Target, an acyl carrier protein from Eubacteriales: MEVWNIITQKIEDIKDVTVPITRESHLYTDLGFDSLAFVSLLFRLEEDFQISFGITEIEQCLQAGRLSELMESKIRERERVRRRP

Starting nanobody, numbered sequentially rather than by an antibody scheme: QVQLQESGGGLVQPGGSLRLSCAASGSPVIDYFMGWYRQPPGKQREWVATIFPTGLLRYADSVKGRFAISRDNAKNTVYLQMNDLKPEDTAVYYCNALRRRDVSWGQGTQVTVSS

Predicted starting complex, target first:
Amino acid sequence: MEVWNIITQKIEDIKDVTVPITRESHLYTDLGFDSLAFVSLLFRLEEDFQISFGITEIEQCLQAGRLSELMESKIRERERVRRRP
Amino acid sequence: QVQLQESGGGLVQPGGSLRLSCAASGSPVIDYFMGWYRQPPGKQREWVATIFPTGLLRYADSVKGRFAISRDNAKNTVYLQMNDLKPEDTAVYYCNALRRRDVSWGQGTQVTVSS
Repeated sequence: MEVWNIITQKIEDIKDVTVPITRESHLYTDLGFDSLAFVSLLFRLEEDFQISFGITEIEQCLQAGRLSELMESKIRERERVRRRP
Repeated sequence: QVQLQESGGGLVQPGGSLRLSCAASGSPVIDYFMGWYRQPPGKQREWVATIFPTGLLRYADSVKGRFAISRDNAKNTVYLQMNDLKPEDTAVYYCNALRRRDVSWGQGTQVTVSS
């Protein structure tokens, strides 16, 4: 399943606003997130995909598209590590 | 477990200023997303501002340019400087500390802006 589709579904489950989600959507200003919602989203993604976000990385992913790119990068890194051993 | 205690609320005229303090104990504030929320009379609690562990700041649109959140790690305290106060800023203001599986709220401090 494409990472973008997974992220948009999880954002839809959290947000109460009806605006469409685009890669340019800012989670706070466009989609109505506060820090409770944002941190909840991040923990859910870490758990579901067995990845870990660094604290400086999370401030770079306040837009939906940036979060998707970070997720894809983390998943590719996991796949490279598994192939080596 | 972090414990939070707000102070600095009061009655102020429109255009005035107040500084709220949130003194924390039990854990360092630098480890948390520290934030301010407010509950206006008869309304749901709404987010005001957050300071990230890294120091990144986020504000609700309604307070941007008028309010400033800051953190003093040595005093383990978070502040909300509120300038150019308006009647619609009248609310109980709550301090919040958030990290993985750890959410704490203060008891709240009343801010009343009235002419």

The site was largely helical, with hydrophobic target residues (Leu36, Phe38, Val39, Leu42, Phe43, Ile55, Ile58, Leu62) alongside Tyr28, Ser35 and the acidic Asp34, Glu46, Glu47 and Glu59. No binding was measured, and every structure and effect described here was predicted. Each mutant was built on and compared with the current lead, initially the starting nanobody, and was dropped unless stated otherwise. Substitutions always refer to the binder.

The first mutant was p.Leu56Ile + p.Arg100Gln. Leu56 in CDR2 lay against target Glu59, while Arg100 in CDR3 rested on target Phe43 and formed a salt bridge with Glu46. The predicted call: worse. No reliable pose emerged, so neither substitution could be singled out.

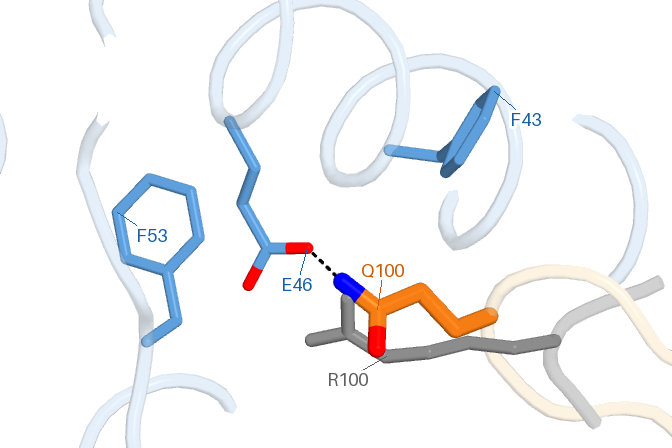
Close-up of p.Arg100Gln near target Phe43 and Glu46, with the old side chain gray, the new one orange and target residues blue. Dashes in these pictures mark polar contacts in a single prediction; some don't hold up in repeat predictions, and the text doesn't count them.

In p.Leu56Asn + p.Arg58Glu, the CDR2 residues replaced had touched target Glu59 and Tyr28, respectively. Probably, the pair left the binder holding the target about as tightly, by prediction. Asn56 only grazed target Glu59 and Leu62, Glu58 kept the Tyr28 contact, and binder Phe33 reached target Ser35. A positive charge at 58 seemed dispensable.

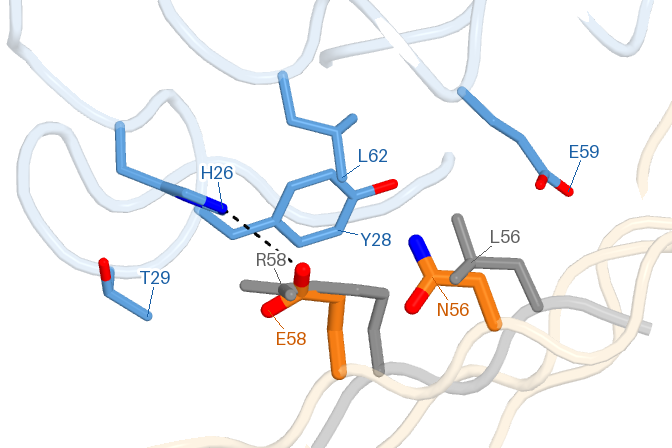
Close-up of p.Leu56Asn + p.Arg58Glu with target Tyr28, Glu59 and Leu62.

Next, p.Phe33Val + p.Leu56Asn replaced a CDR1 ring lying on target Val39 and the leucine beside target Glu59. Basically, this pushed predicted binding downward. The complex could not be modelled with confidence. Since Asn56 had been tolerated in the previous pairing, suspicion fell on valine, perhaps too short to fill the ring's space.

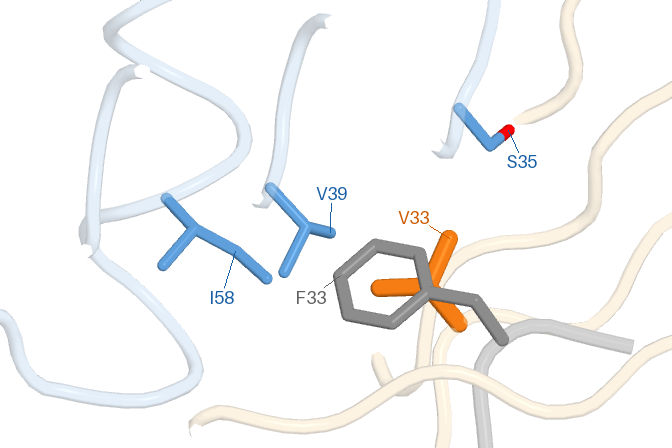
Close-up of p.Phe33Val with target Ser35, Val39 and Ile58.

The mutant p.Thr50Leu + p.Arg58Asn altered CDR2, where Thr50 hydrogen-bonded to target Ser35 and Arg58 leaned on target Tyr28. Against the target, it made for a worse predicted binder. Its placement was uncertain, but leucine has no hydroxyl to offer Ser35, a plausible cost.

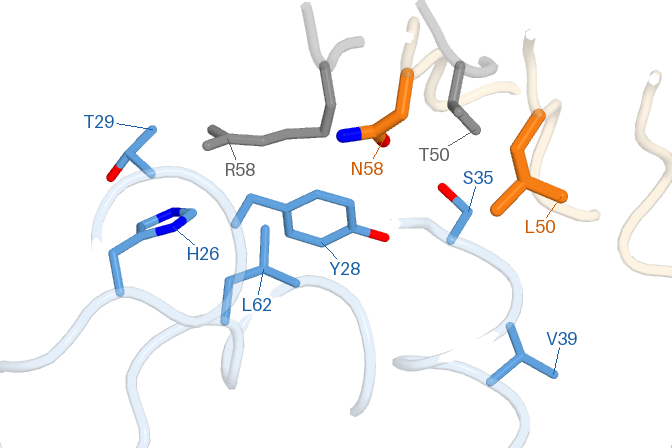
Close-up of p.Thr50Leu + p.Arg58Asn with target Tyr28 and Ser35.

In p.Phe52Asp + p.Arg99Asn, the old CDR2 phenylalanine sat among target Phe38, Glu59 and Leu62, while Arg99 in CDR3 had no steady partner. The computed call: worse. No dependable pose was found. Aspartate would have removed hydrophobic surface and put a negative charge near target Glu59.

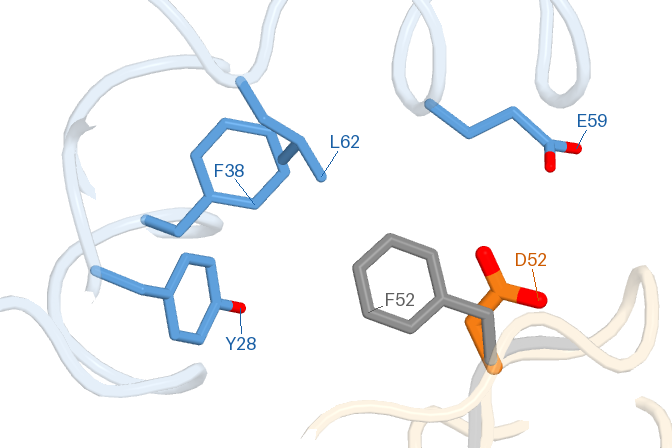
Close-up of p.Phe52Asp, overlaid on the earlier design's pose, with target Phe38, Glu59 and Leu62.

Then p.Arg58Leu + p.Arg100Val replaced two arginines, one on target Tyr28, the other on target Phe43 and paired with Glu46. Probably, this left the binder gripping more tightly in the model, and it became the current lead. Leu58 touched both Tyr28 and Leu62 of the target, while Val100 kept Phe43 without the salt bridge. Compact nonpolar side chains may have suited these hydrophobic neighbours, though their shares were not separated.

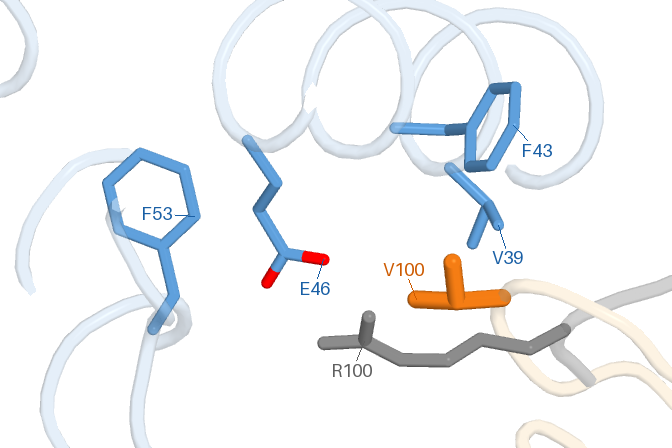
Close-up of p.Arg100Val with target Val39, Phe43 and Glu46.

The pair p.Thr50Arg + p.Leu98Glu changed the hydrogen-bond partner of target Ser35 and a CDR3 leucine nestled against target Ser35, Leu36 and Val39. Basically, it pushed expected binding far downward. The model gave no trustworthy arrangement. Either a bulky arginine or a carboxylate facing nonpolar residues could have disrupted this patch.

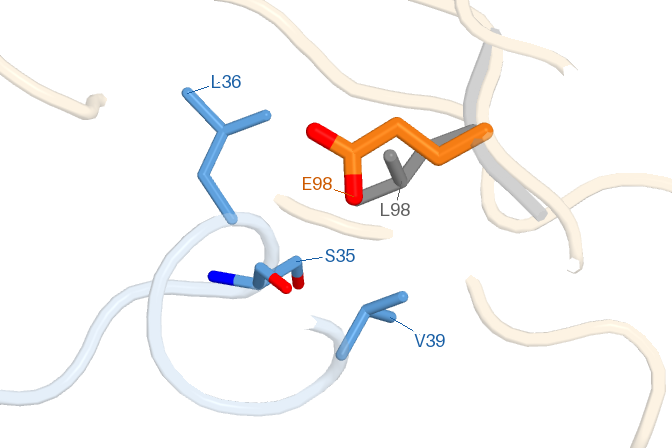
Close-up of p.Leu98Glu, overlaid on the earlier design's pose, with target Ser35, Leu36 and Val39.

In p.Thr54Ser + p.Asp102Val, the CDR2 threonine had touched target Thr56 and hydrogen-bonded to Glu59, while Asp102 in CDR3 made no lasting contact. Against the target, this made for a better predicted binder, which became the current lead. Ser54 bonded to target Glu59 as before and added a backbone hydrogen bond. Binder Tyr37 gained a bond to the target Leu36 backbone, and binder Phe52 and Val100 reached target Tyr28 and Leu42, while Leu56 loosened from Glu59. Serine may have allowed a closer fit. Val102 had no steady contact, but removing a negative charge near an acidic target could also have helped.

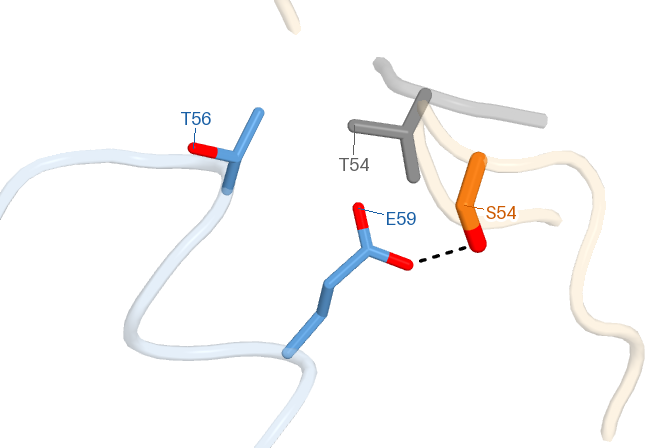
Close-up of p.Thr54Ser with target Thr56 and Glu59.

The mutant p.Ser54Asn + p.Leu98Phe enlarged both the serine bonded to target Glu59 and the leucine on target Ser35, Leu36 and Val39. The predicted call: far worse. No convincing pose remained. Phenylalanine kept position 98 hydrophobic, so crowding at either site was a possible cause.

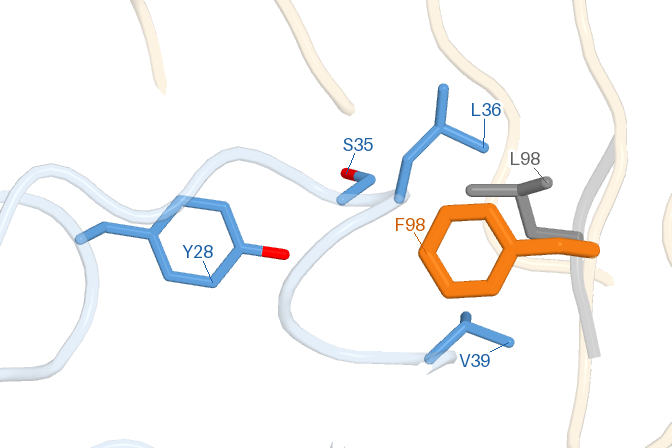
Close-up of p.Leu98Phe with target Ser35, Leu36 and Val39.

With p.Leu56Val + p.Arg99Leu, both old residues were peripheral: Leu56 brushed target Glu59 and Leu62, and Arg99 skimmed target Val39 and Ile55. Probably, the pair left the binder holding far less tightly, as modelled. Val56 had no steady contact and Leu99 settled on target Ile55. These small shifts did not explain so large a drop.

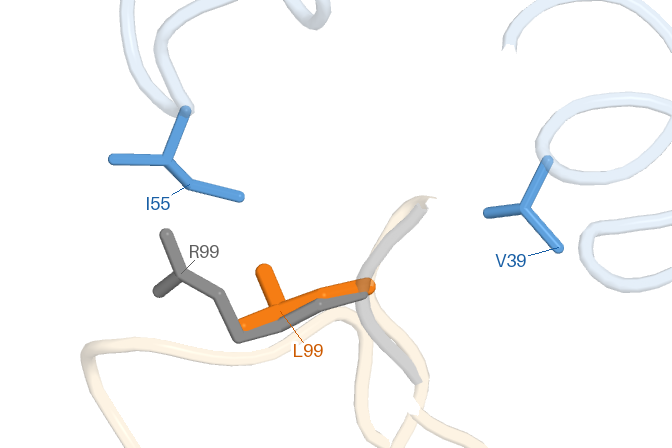
Close-up of p.Arg99Leu with target Val39 and Ile55.

Next came p.Phe33Leu + p.Arg99Trp. Phe33 by now lay against target Phe38, Val39, Ile55 and Ile58, whereas Arg99 hardly reached the target. Basically, this pushed predicted binding upward, and the mutant became the current lead. Trp99 spread across target Leu42, Phe53, Gly54, Ile55 and Ile58, while Leu33 kept only Ile55. Binder Thr50 and Phe52 gained packing on target Ser35 and Ile58, though binder Tyr37, Phe52 and Val100 lost target Asp34, Tyr28 and Leu42, respectively. The smaller residue at 33 may have made room for the indole to cover this hydrophobic patch.

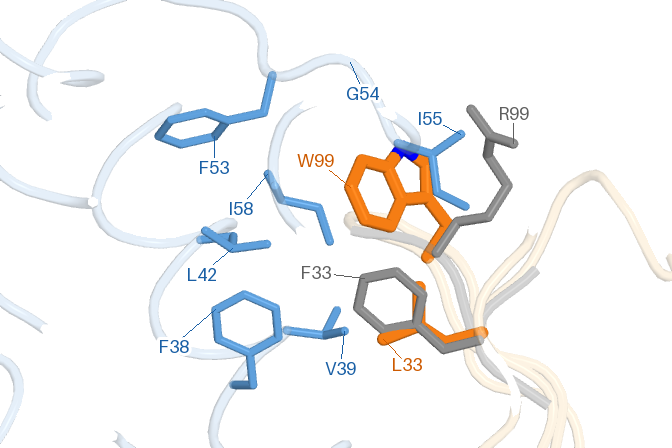
Close-up of p.Phe33Leu + p.Arg99Trp with target Val39, Leu42, Phe53, Ile55 and Ile58.

The mutant p.Leu33Phe + p.Trp99Met revisited the leucine on target Ile55 and the tryptophan spanning that patch. Against the target, it made for a far worse predicted binder. Phe33 recovered its former contacts and the surrounding shifts reversed, but Met99 merely grazed target Val39. The restored phenylalanine apparently could not make up for the missing indole.

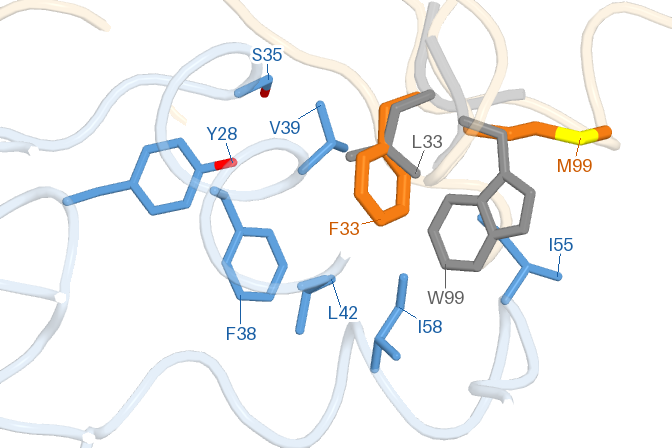
Close-up of p.Leu33Phe + p.Trp99Met with target Phe38, Val39, Leu42, Ile55 and Ile58.

In p.Leu56Ile + p.Trp99Tyr, the leucine had lightly touched target Glu59 and Leu62, and the tryptophan had covered the patch around target Leu42 and Ile58. The computed call: worse. Ile56 remained marginal. Tyr99 hydrogen-bonded to the backbone of target Phe53 and Ile55 and lay on Gly54 and Ile55, but missed Leu42 and Ile58. Binder Leu33 moved from target Ile55 to Phe38. The new bonds probably did not repay the lost hydrophobic coverage.

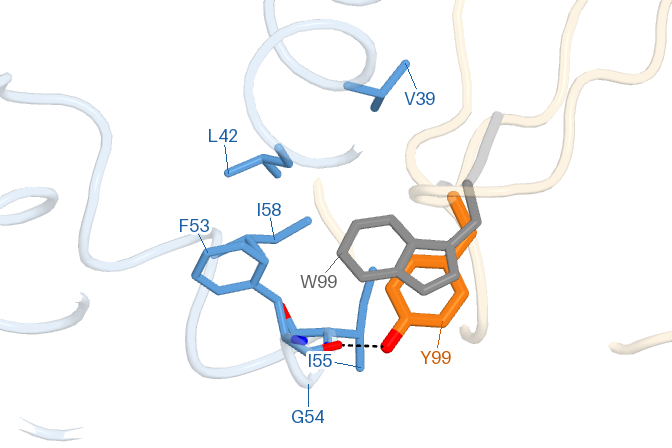
Close-up of p.Trp99Tyr with target Leu42, Phe53, Gly54, Ile55 and Ile58.

Then p.Leu33Tyr + p.Ser54Arg replaced residues touching target Ile55 and Glu59, respectively. Probably, this left the binder attached far less tightly, by prediction. No pose could be trusted. Tyrosine may have crowded binder Trp99, and arginine, despite complementing the glutamate's charge, may have been too long for serine's place.

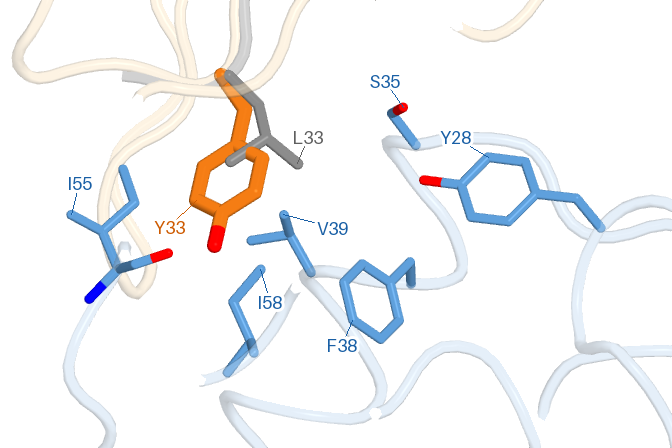
Close-up of p.Leu33Tyr, overlaid on the earlier design's pose, with target Phe38, Val39, Ile55 and Ile58.

The pair p.Asp31Gly + p.Tyr32Leu changed two CDR1 residues that only brushed target Ile55. Basically, it pushed modelled binding far downward. Gly31 still grazed Ile55, while Leu32 had no steady contact. Binder Leu33 shifted from target Ile55 to Ser35, and binder Trp99 and Thr50 lost packing on target Leu42 and Ser35, although binder Tyr37 bonded to target Asp34. The original residues may have held the loop in shape.

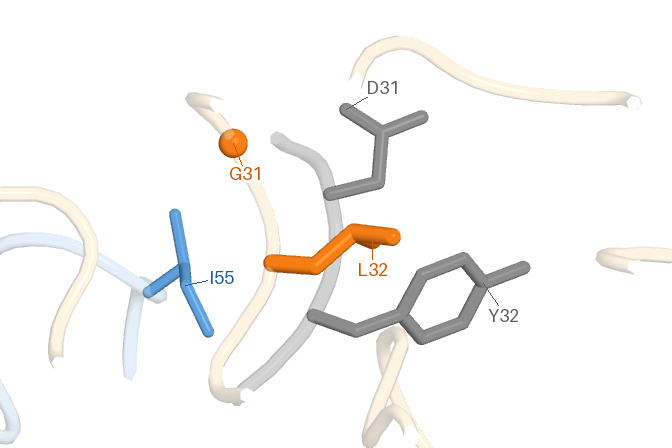
Close-up of p.Asp31Gly + p.Tyr32Leu with target Ile55.

In p.Phe52Leu + p.Ser54Ile, the old ring lay on target Ile58, Glu59 and Leu62, and the serine bonded to Glu59. Against the target, this made for a far worse predicted binder. Leu52 kept only target Ile58, Ile54 lost the hydrogen bonds to Glu59, and binder Trp99 slipped off target Leu42. Reduced packing and the missing hydroxyl could both have contributed.

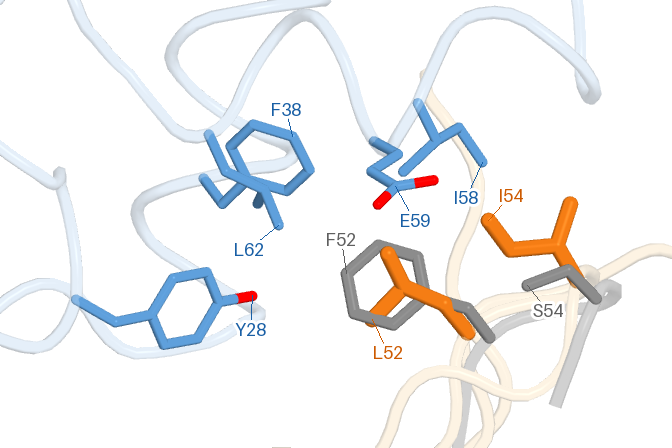
Close-up of p.Phe52Leu + p.Ser54Ile with target Ile58, Glu59 and Leu62.

The best design carried p.Phe33Leu + p.Thr54Ser + p.Arg58Leu + p.Arg99Trp + p.Arg100Val + p.Asp102Val. It was predicted to bind far better than the start, with a confidently modelled interface.

Final sequence: QVQLQESGGGLVQPGGSLRLSCAASGSPVIDYLMGWYRQPPGKQREWVATIFPSGLLLYADSVKGRFAISRDNAKNTVYLQMNDLKPEDTAVYYCNALWVRVVSWGQGTQVTVSS

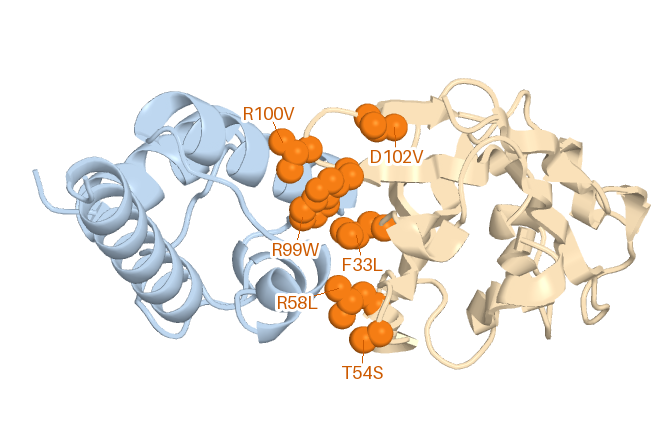
The whole final complex, with the target pale blue, the binder pale orange and side chains differing from the start as orange spheres.

For this target, the predictions favored well-fitted hydrophobic side chains: tryptophan at binder 99, paired with leucine at 33, over the target's Leu42–Ile55–Ile58 patch; phenylalanine at 52 against target Ile58 and Leu62; and leucine at 98 against target Leu36 and Val39. Leucine at 58 and valine at 100 suited target Tyr28 and Phe43. Small hydroxyl residues were preferred at binder 50 and 54, bonding to target Ser35 and Glu59. Unchanged residues completed the interface: binder Arg101 formed salt bridges with target Glu46 and Glu47, framework Tyr37 and Trp105 met target Leu36, and Trp47 met target Tyr28 and Asp34.

The predictions argued against larger residues at binder 50 or 54, negative charge at 52 or 98, smaller replacements for Phe52 or Trp99, and disturbing Asp31 and Tyr32 together. Because substitutions always came in pairs, each single-position preference remained an inference.